Mutating an antibody Fv against a bacterial DUF1858 domain-containing protein

Target sequence: MEFSGDTTLKEVMENEKSKAIMEKHIPGCSNSPMLKMGYSMSLELIASLPQAGISAETYQAILDDLSKL

Starting Fv: VH: EVQLLESGGGVVQPGGSLRLSCAASGFTFSNYAMNWVRQAPGRGLEWVSAISWFRGSTYYADSVKGRFTISRDNSKNTLYLQMNSLRAEDTAVYYCAKFPGIFDDVDNPESRDYWGQGTLVTVSS VL: DIVMTQSPLSLPVTPGEPASISCRSSQSLDESGGLASLDWYLQKPGQSPQLLIYLISDRASGVPDRFSGSGSGTDFTLKISRVEAEDVGVYYCMQKSPTHYTFGQGTRLEIK

Co-folded model of the target and the binder:
Amino acid sequence: MEFSGDTTLKEVMENEKSKAIMEKHIPGCSNSPMLKMGYSMSLELIASLPQAGISAETYQAILDDLSKL
Amino acid sequence: EVQLLESGGGVVQPGGSLRLSCAASGFTFSNYAMNWVRQAPGRGLEWVSAISWFRGSTYYADSVKGRFTISRDNSKNTLYLQMNSLRAEDTAVYYCAKFPGIFDDVDNPESRDYWGQGTLVTVSS
Amino acid sequence: DIVMTQSPLSLPVTPGEPASISCRSSQSLDESGGLASLDWYLQKPGQSPQLLIYLISDRASGVPDRFSGSGSGTDFTLKISRVEAEDVGVYYCMQKSPTHYTFGQGTRLEIK
């Protein structure tokens, strides 16, 4: 599966390799009840929401790691 | 040390315009969303606007939509609020603020909330 | 837009006694159509606001453990187990949702 900013959070969290990348950059995210609220959103949409609080640096690091899969 | 320093407040007539600035230092400004919050004298807090770091997505309270424009210049570490068609009810202290997010890393010092001291805007005839 | 309604609006408290502040949203934050947060702020006299609690129950750095937050859906509570003189000020809840952020009206806590 090719991952990008257009990939939904659900698709990212359902693949073991991409899930591990998310956990690396956002520790504890796998167990967050708030994460489920964003499952249908793309990574890009989530990053654009001010209340999500993902820094530009963290988002880019996630995309970089995902691109290596 | 993080600092947010608002400027540009003053007295203006109804229907006038004013531009607020917020100079940021002590954190990586370009990494984060930024906010304006206002407080009318003797009143509670009202969120006004937010701007994302990502593609400059902007969000507004209904009370200011169409009249206010939030923007940022990452090269100057500065947040702006352009206020047009000002009304008496816009009279307030305006704060520049950075809020924590749902996915913040609590161990990162840059994940804290930060607020400026505020700048007073008075709209009166 | 989601309206946040606080009660009480005025809260006189004897030092050493507990205090409780309620915040009710006009829509469930669990079902607001995306990522939503509920935070609590304190504005001490003459100061800018400061965060106390984020994500309903997480204390901000440096906030004493006598402050706690709880709730879900439409009903949220901030509790102070033993009020101290330094706790005087106005307490606000704030919801953060994808479309708009909204503060409650504020609860003024005063020492009796």

Heavy chain (HC) and light chain (LC) residues are numbered sequentially along each chain. Residues without either label belong to the target.

The site centers on the loop from L49 to S55 and its neighboring helices. At the start, HC CDRs 1 and 2 lie along E44 to A56, HC F103 sits among the hydrophobic I26, L35, I46, A52 and I54, and the LC meets M37, M41 and Q51. All structures and binding effects here are computed, not measured, and may be mistaken. Each mutant is compared with the parent sequence, meaning the best design so far.

1. What happens with HC N31->T/HC Y32->N/HC G101->A/LC S32->V? Result: The mutant ranks far worse. In the parent sequence, HC N31 and HC Y32 rest against S55, and the HC N31 backbone hydrogen-bonds to A56. Disturbing that CDR1 edge may be costly, but the mutant has no reliable pose, so the cause stays open.

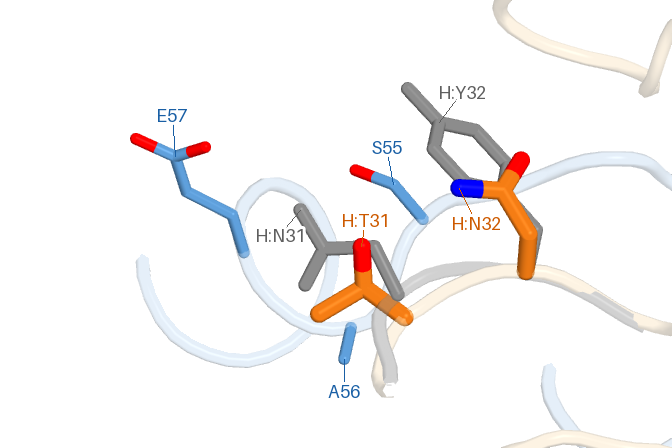
HC N31->T/HC Y32->N laid onto the parent pose near S55, A56 and E57, with old side chains gray, new ones orange and target residues blue. In every panel, a dashed line is a polar contact in that particular model; some don't hold up in repeat predictions, and the text doesn't count them.

2. How does HC R55->L/HC F103->H/HC D104->W/LC L35->Q fare? Result: Predicted affinity falls sharply. The mutations remove the charge that pairs HC R55 with E44 and put polar groups at two hydrophobic contacts, HC 103 and LC 35. Any of these could hurt, and no dependable structure emerges to show which does.

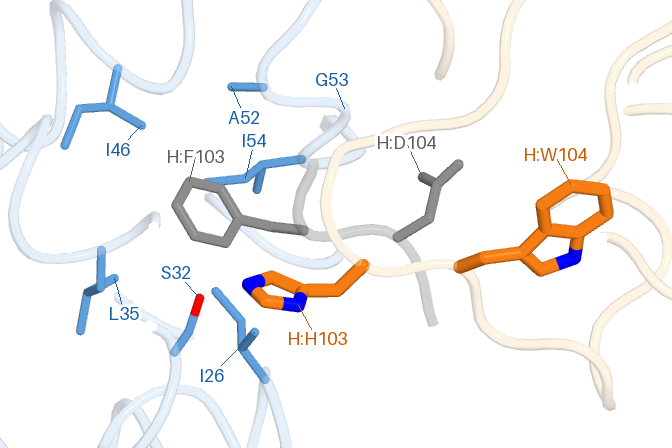
HC F103->H/HC D104->W laid onto the parent pose near I26, L35, I46 and I54.

3. What about HC F54->Y/HC R55->I/HC F103->W/LC L35->Y? Result: This mutant underperforms in silico. HC Y54 adds a hydrogen bond to E44, but HC I55 cannot keep the salt bridge. HC W103 reaches S32 and M34 while leaving L35, LC Y35 loses M41, and neighboring HC I102 loses its backbone bond to A52. The new contacts apparently fail to repay the old.

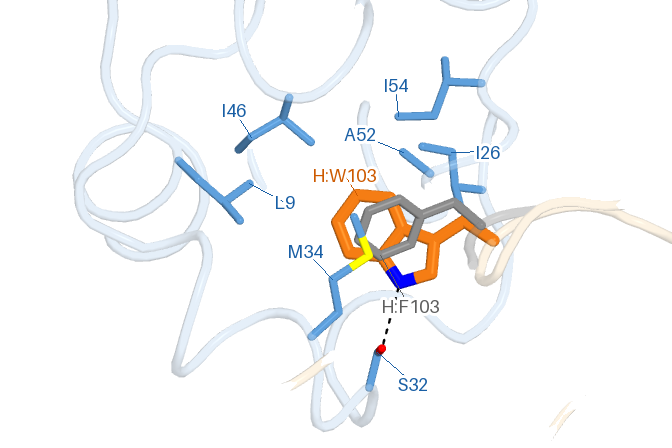
HC F103->W with I26, S32, M34, I46 and I54.

4. Does HC V106->P/LC D30->V/LC G34->S/LC P98->R change anything? Result: The ranking is about the same, and the parent sequence stays. HC 106 is off the target, while the LC positions only graze M37, M41, L49 or Q51, before and after. Such peripheral sites seem tolerant, even though LC L35 picks up L49 and the LC S97 backbone bonds to Q51.

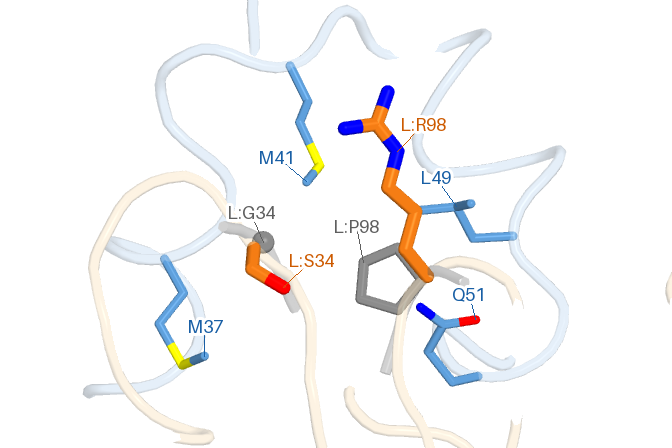
LC P98->R/LC G34->S with M37, M41, L49 and Q51.

5. And LC P98->K on its own? Result: Predicted affinity holds roughly steady, so the mutation is not kept. The CDR3 proline brushes L49 and Q51, and lysine brushes only Q51. Like arginine before it, lysine finds no acidic partner on the target.

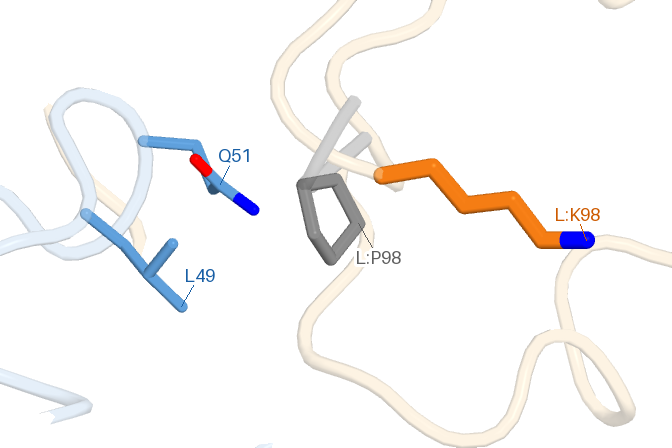
LC P98->K beside L49 and Q51.

6. What does HC F54->I do? Result: Predicted affinity falls. The CDR2 phenylalanine lies against E44 and S48, whereas isoleucine contacts A47 and S48 and lets go of E44. Both are hydrophobic, so shape probably matters: a flat ring can cover more of this helix face than a short, branched chain.

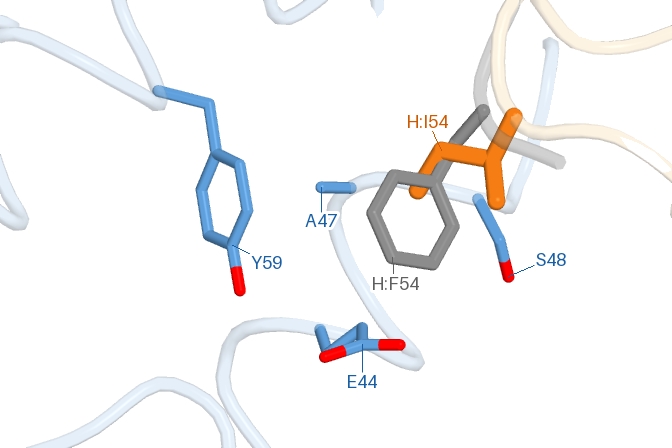
HC F54->I with E44, A47, S48 and Y59.

7. Where does LC S32->P land? Result: It ranks better and becomes the parent sequence. Serine has no lasting target contact, and proline merely skims M37. Next door, however, LC G33 gains a backbone-to-backbone hydrogen bond with M37, while LC L35 releases G38 and I46. Proline restricts backbone motion, so it may help by holding CDR1 in a shape that offers this bond.

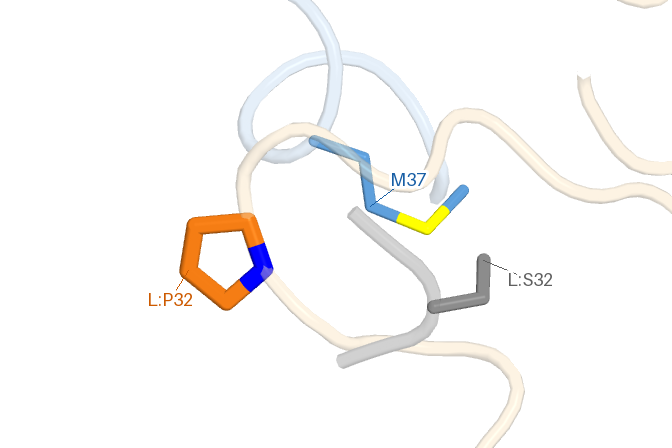
LC S32->P near M37, with the old binder laid onto the new pose.

8. How does HC Y32->V/HC G101->L/LC G33->L/LC P98->T compare? Result: The mutant ranks worse. HC V32 leaves S55, which HC L101 now touches, and LC L33 loses the backbone bond to M37. HC I102 trades its hold on Q51 for a bond to G53. New hydrogen bonds from HC D104 and LC T98 apparently do not compensate. Replacing two glycines may distort the loops, though no single mutation can be blamed.

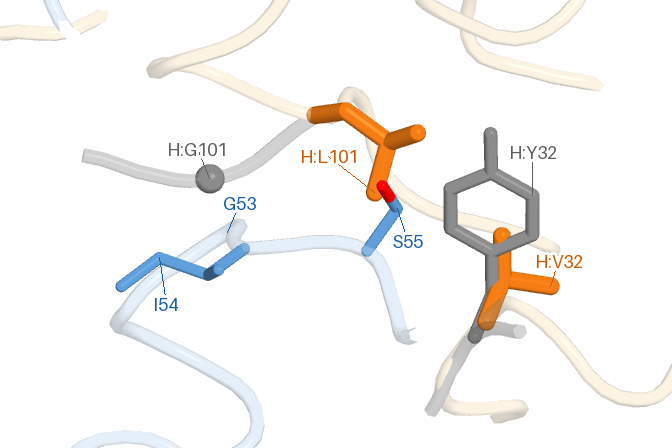
HC G101->L/HC Y32->V near G53, I54 and S55, with the old binder laid onto the new pose.

9. What follows from LC Y101->F? Result: Predicted affinity rises, and the mutation is carried forward. This CDR3 tyrosine contacts Q51 and hydrogen-bonds to its backbone. Phenylalanine gives up that bond but lies against both P50 and Q51, while LC K96, HC S52 and HC F54 gain packing. Aromatic rings pair well with proline, and that fit seems worth more here than the hydroxyl.

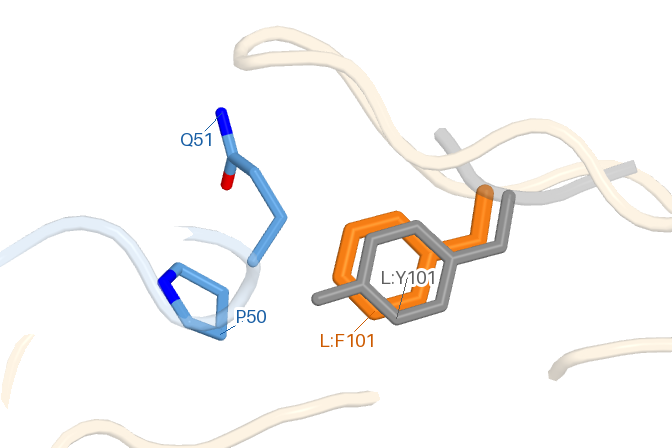
LC Y101->F with P50 and Q51.

10. What is the effect of LC L35->W? Result: The mutant underperforms in silico. Leucine rests on M41, and tryptophan spreads over M34, M37, G38 and Q51 as well. Yet the bonds from LC G33 to M37 and from HC Y59 to S48 disappear. The bulky ring probably shifts the Fv, so touching more of the target need not mean fitting it better.

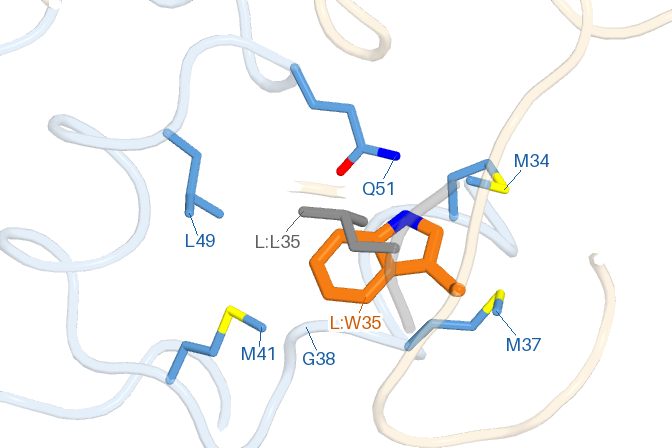
LC L35->W among M34, M37, G38, M41 and Q51, with the old binder laid onto the new pose.

11. How about HC N31->T/HC A50->P/LC S97->I/LC F101->Y? Result: Predicted affinity drops steeply. In the parent sequence, HC N31 engages S55, A56 and E57, while HC A50 and LC F101 both contact P50. The mutant cannot be placed with confidence. It undoes the favorable phenylalanine, adds a proline that could strain a strand, and shares HC N31->T with mutant 1, but these effects cannot be separated.

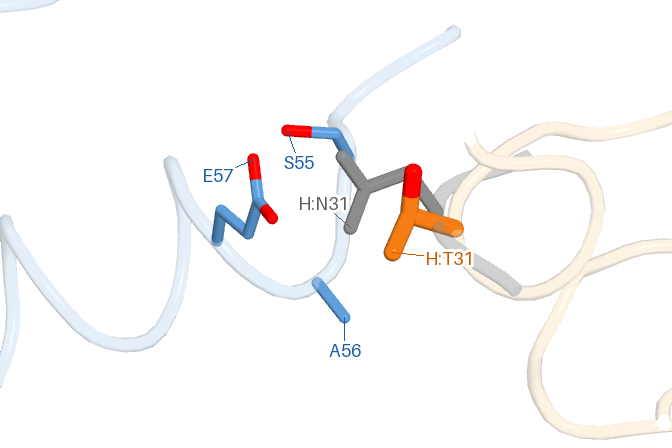
HC N31->T near S55, A56 and E57.

12. What comes of LC G33->F? Result: It ranks worse. The backbone bond to M37 goes, and the ring only grazes M41. Leucine at this position also loses the bond, which suggests that the loop needs glycine's conformational freedom or its lack of bulk.

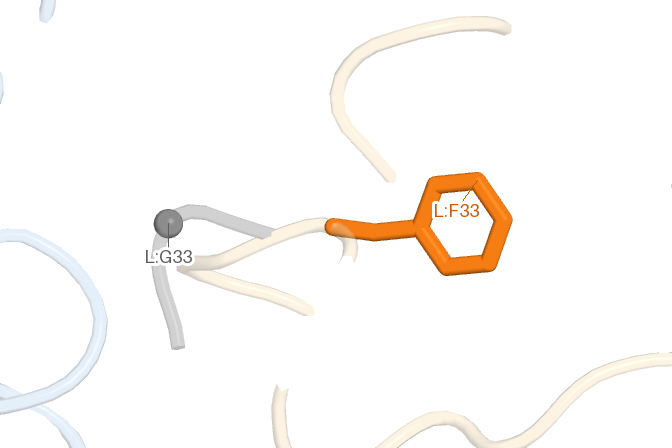
LC G33->F, with the old binder laid onto the new pose and no target residue near enough to draw.

13. How does HC F103->I/HC D104->S/HC D105->N/LC L55->I perform? Result: It outperforms the parent sequence in silico and replaces it. HC I103 keeps L35, I54 and the backbone bond to A52, but loses I26 and I46. HC S104 remains peripheral, HC N105 settles against P27, and LC I55 takes over M34 from LC I56. HC E110 also gains hydrogen bonds to S55. Removing two negative charges may let HC CDR3 sit closer, although the four mutations share the credit.

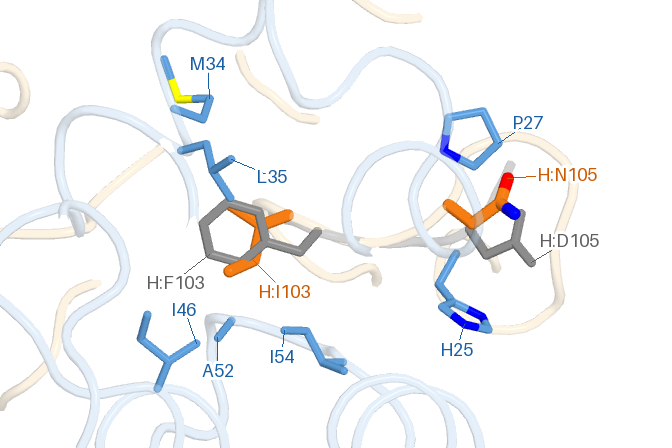
HC F103->I/HC D105->N with P27, L35, A52 and I54.

14. What if HC I103->F restores the ring? Result: The ranking barely moves, and isoleucine stays. Phenylalanine reaches deeper, adding L9, M22, I26, I46 and A52, but HC I102 loses its backbone bond to Q51 and HC N31 its bond to E57. These changes may cancel. The gain in mutant 13 therefore probably comes from among its other mutations.

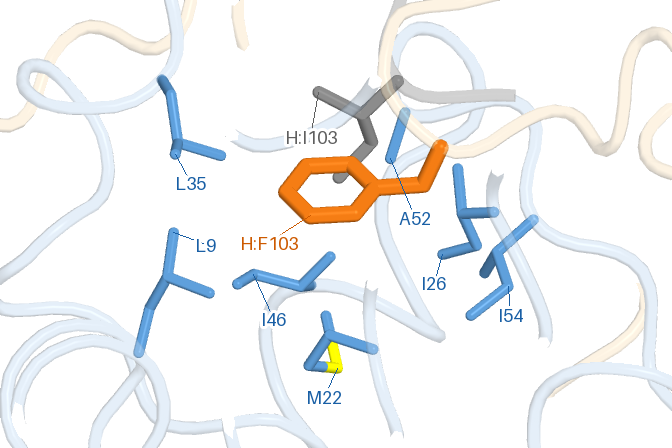
HC I103->F among L9, M22, I26, L35, I46 and I54.

15. What does LC L35->N bring? Result: This mutant ranks far worse. The backbone at this position still bonds to Q51, but the polar side chain loses M41. As with tryptophan, the bonds from LC G33 to M37 and HC Y59 to S48 vanish. Leucine's size and nonpolar surface together seem to keep the Fv seated.

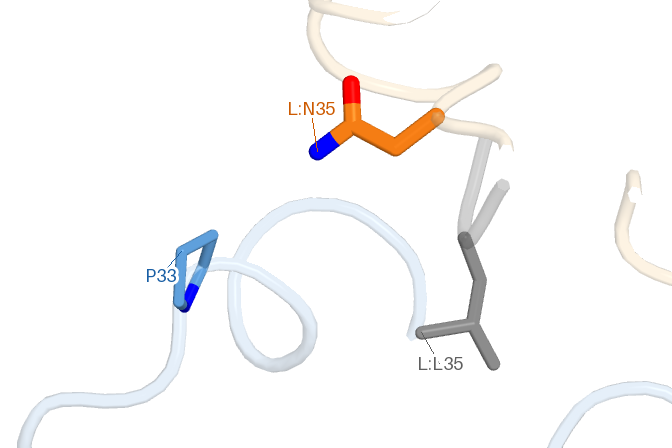
LC L35->N with target P33, the old binder laid onto the new pose.

The best design is mutant 13, which carries HC F103->I/HC D104->S/HC D105->N/LC S32->P/LC L55->I/LC Y101->F. It ranks far better than the starting Fv, and its interface is modelled with confidence.

Final sequence: VH: EVQLLESGGGVVQPGGSLRLSCAASGFTFSNYAMNWVRQAPGRGLEWVSAISWFRGSTYYADSVKGRFTISRDNSKNTLYLQMNSLRAEDTAVYYCAKFPGIISNVDNPESRDYWGQGTLVTVSS VL: DIVMTQSPLSLPVTPGEPASISCRSSQSLDEPGGLASLDWYLQKPGQSPQLLIYIISDRASGVPDRFSGSGSGTDFTLKISRVEAEDVGVYYCMQKSPTHFTFGQGTRLEIK

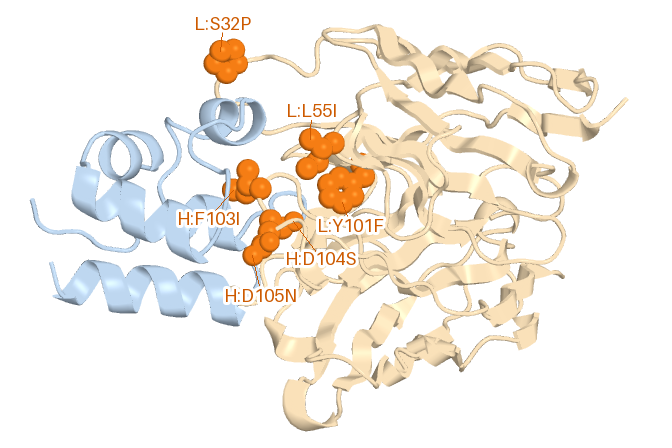
The final complex, with the target pale blue, the binder pale orange and side chains that differ from the start as orange spheres.

What does this target want from a binder? The predictions favor phenylalanine at LC 101 against P50 and Q51, an aromatic ring at HC 54 over the E44 helix, and leucine at LC 35 on M41. HC 103 suits a hydrophobic side chain against L35 and I54, with isoleucine and phenylalanine about equal. Proline at LC 32 and glycine at LC 33 appear to support the backbone bond to M37.

The best model also keeps HC W53 across A47 and A56, HC R55 paired with E44, HC N31 and HC E110 around S55, and the HC CDR3 backbone bonded to Q51 and A52, though none is tested alone. Neutral residues at HC 104 and HC 105 and isoleucine at LC 55 are favored as a group, while positive charge at LC 98 offers no clear gain. The predictions argue against bulky or polar replacements at LC 35, large side chains at LC 33, and extra contacts bought at the cost of existing backbone hydrogen bonds.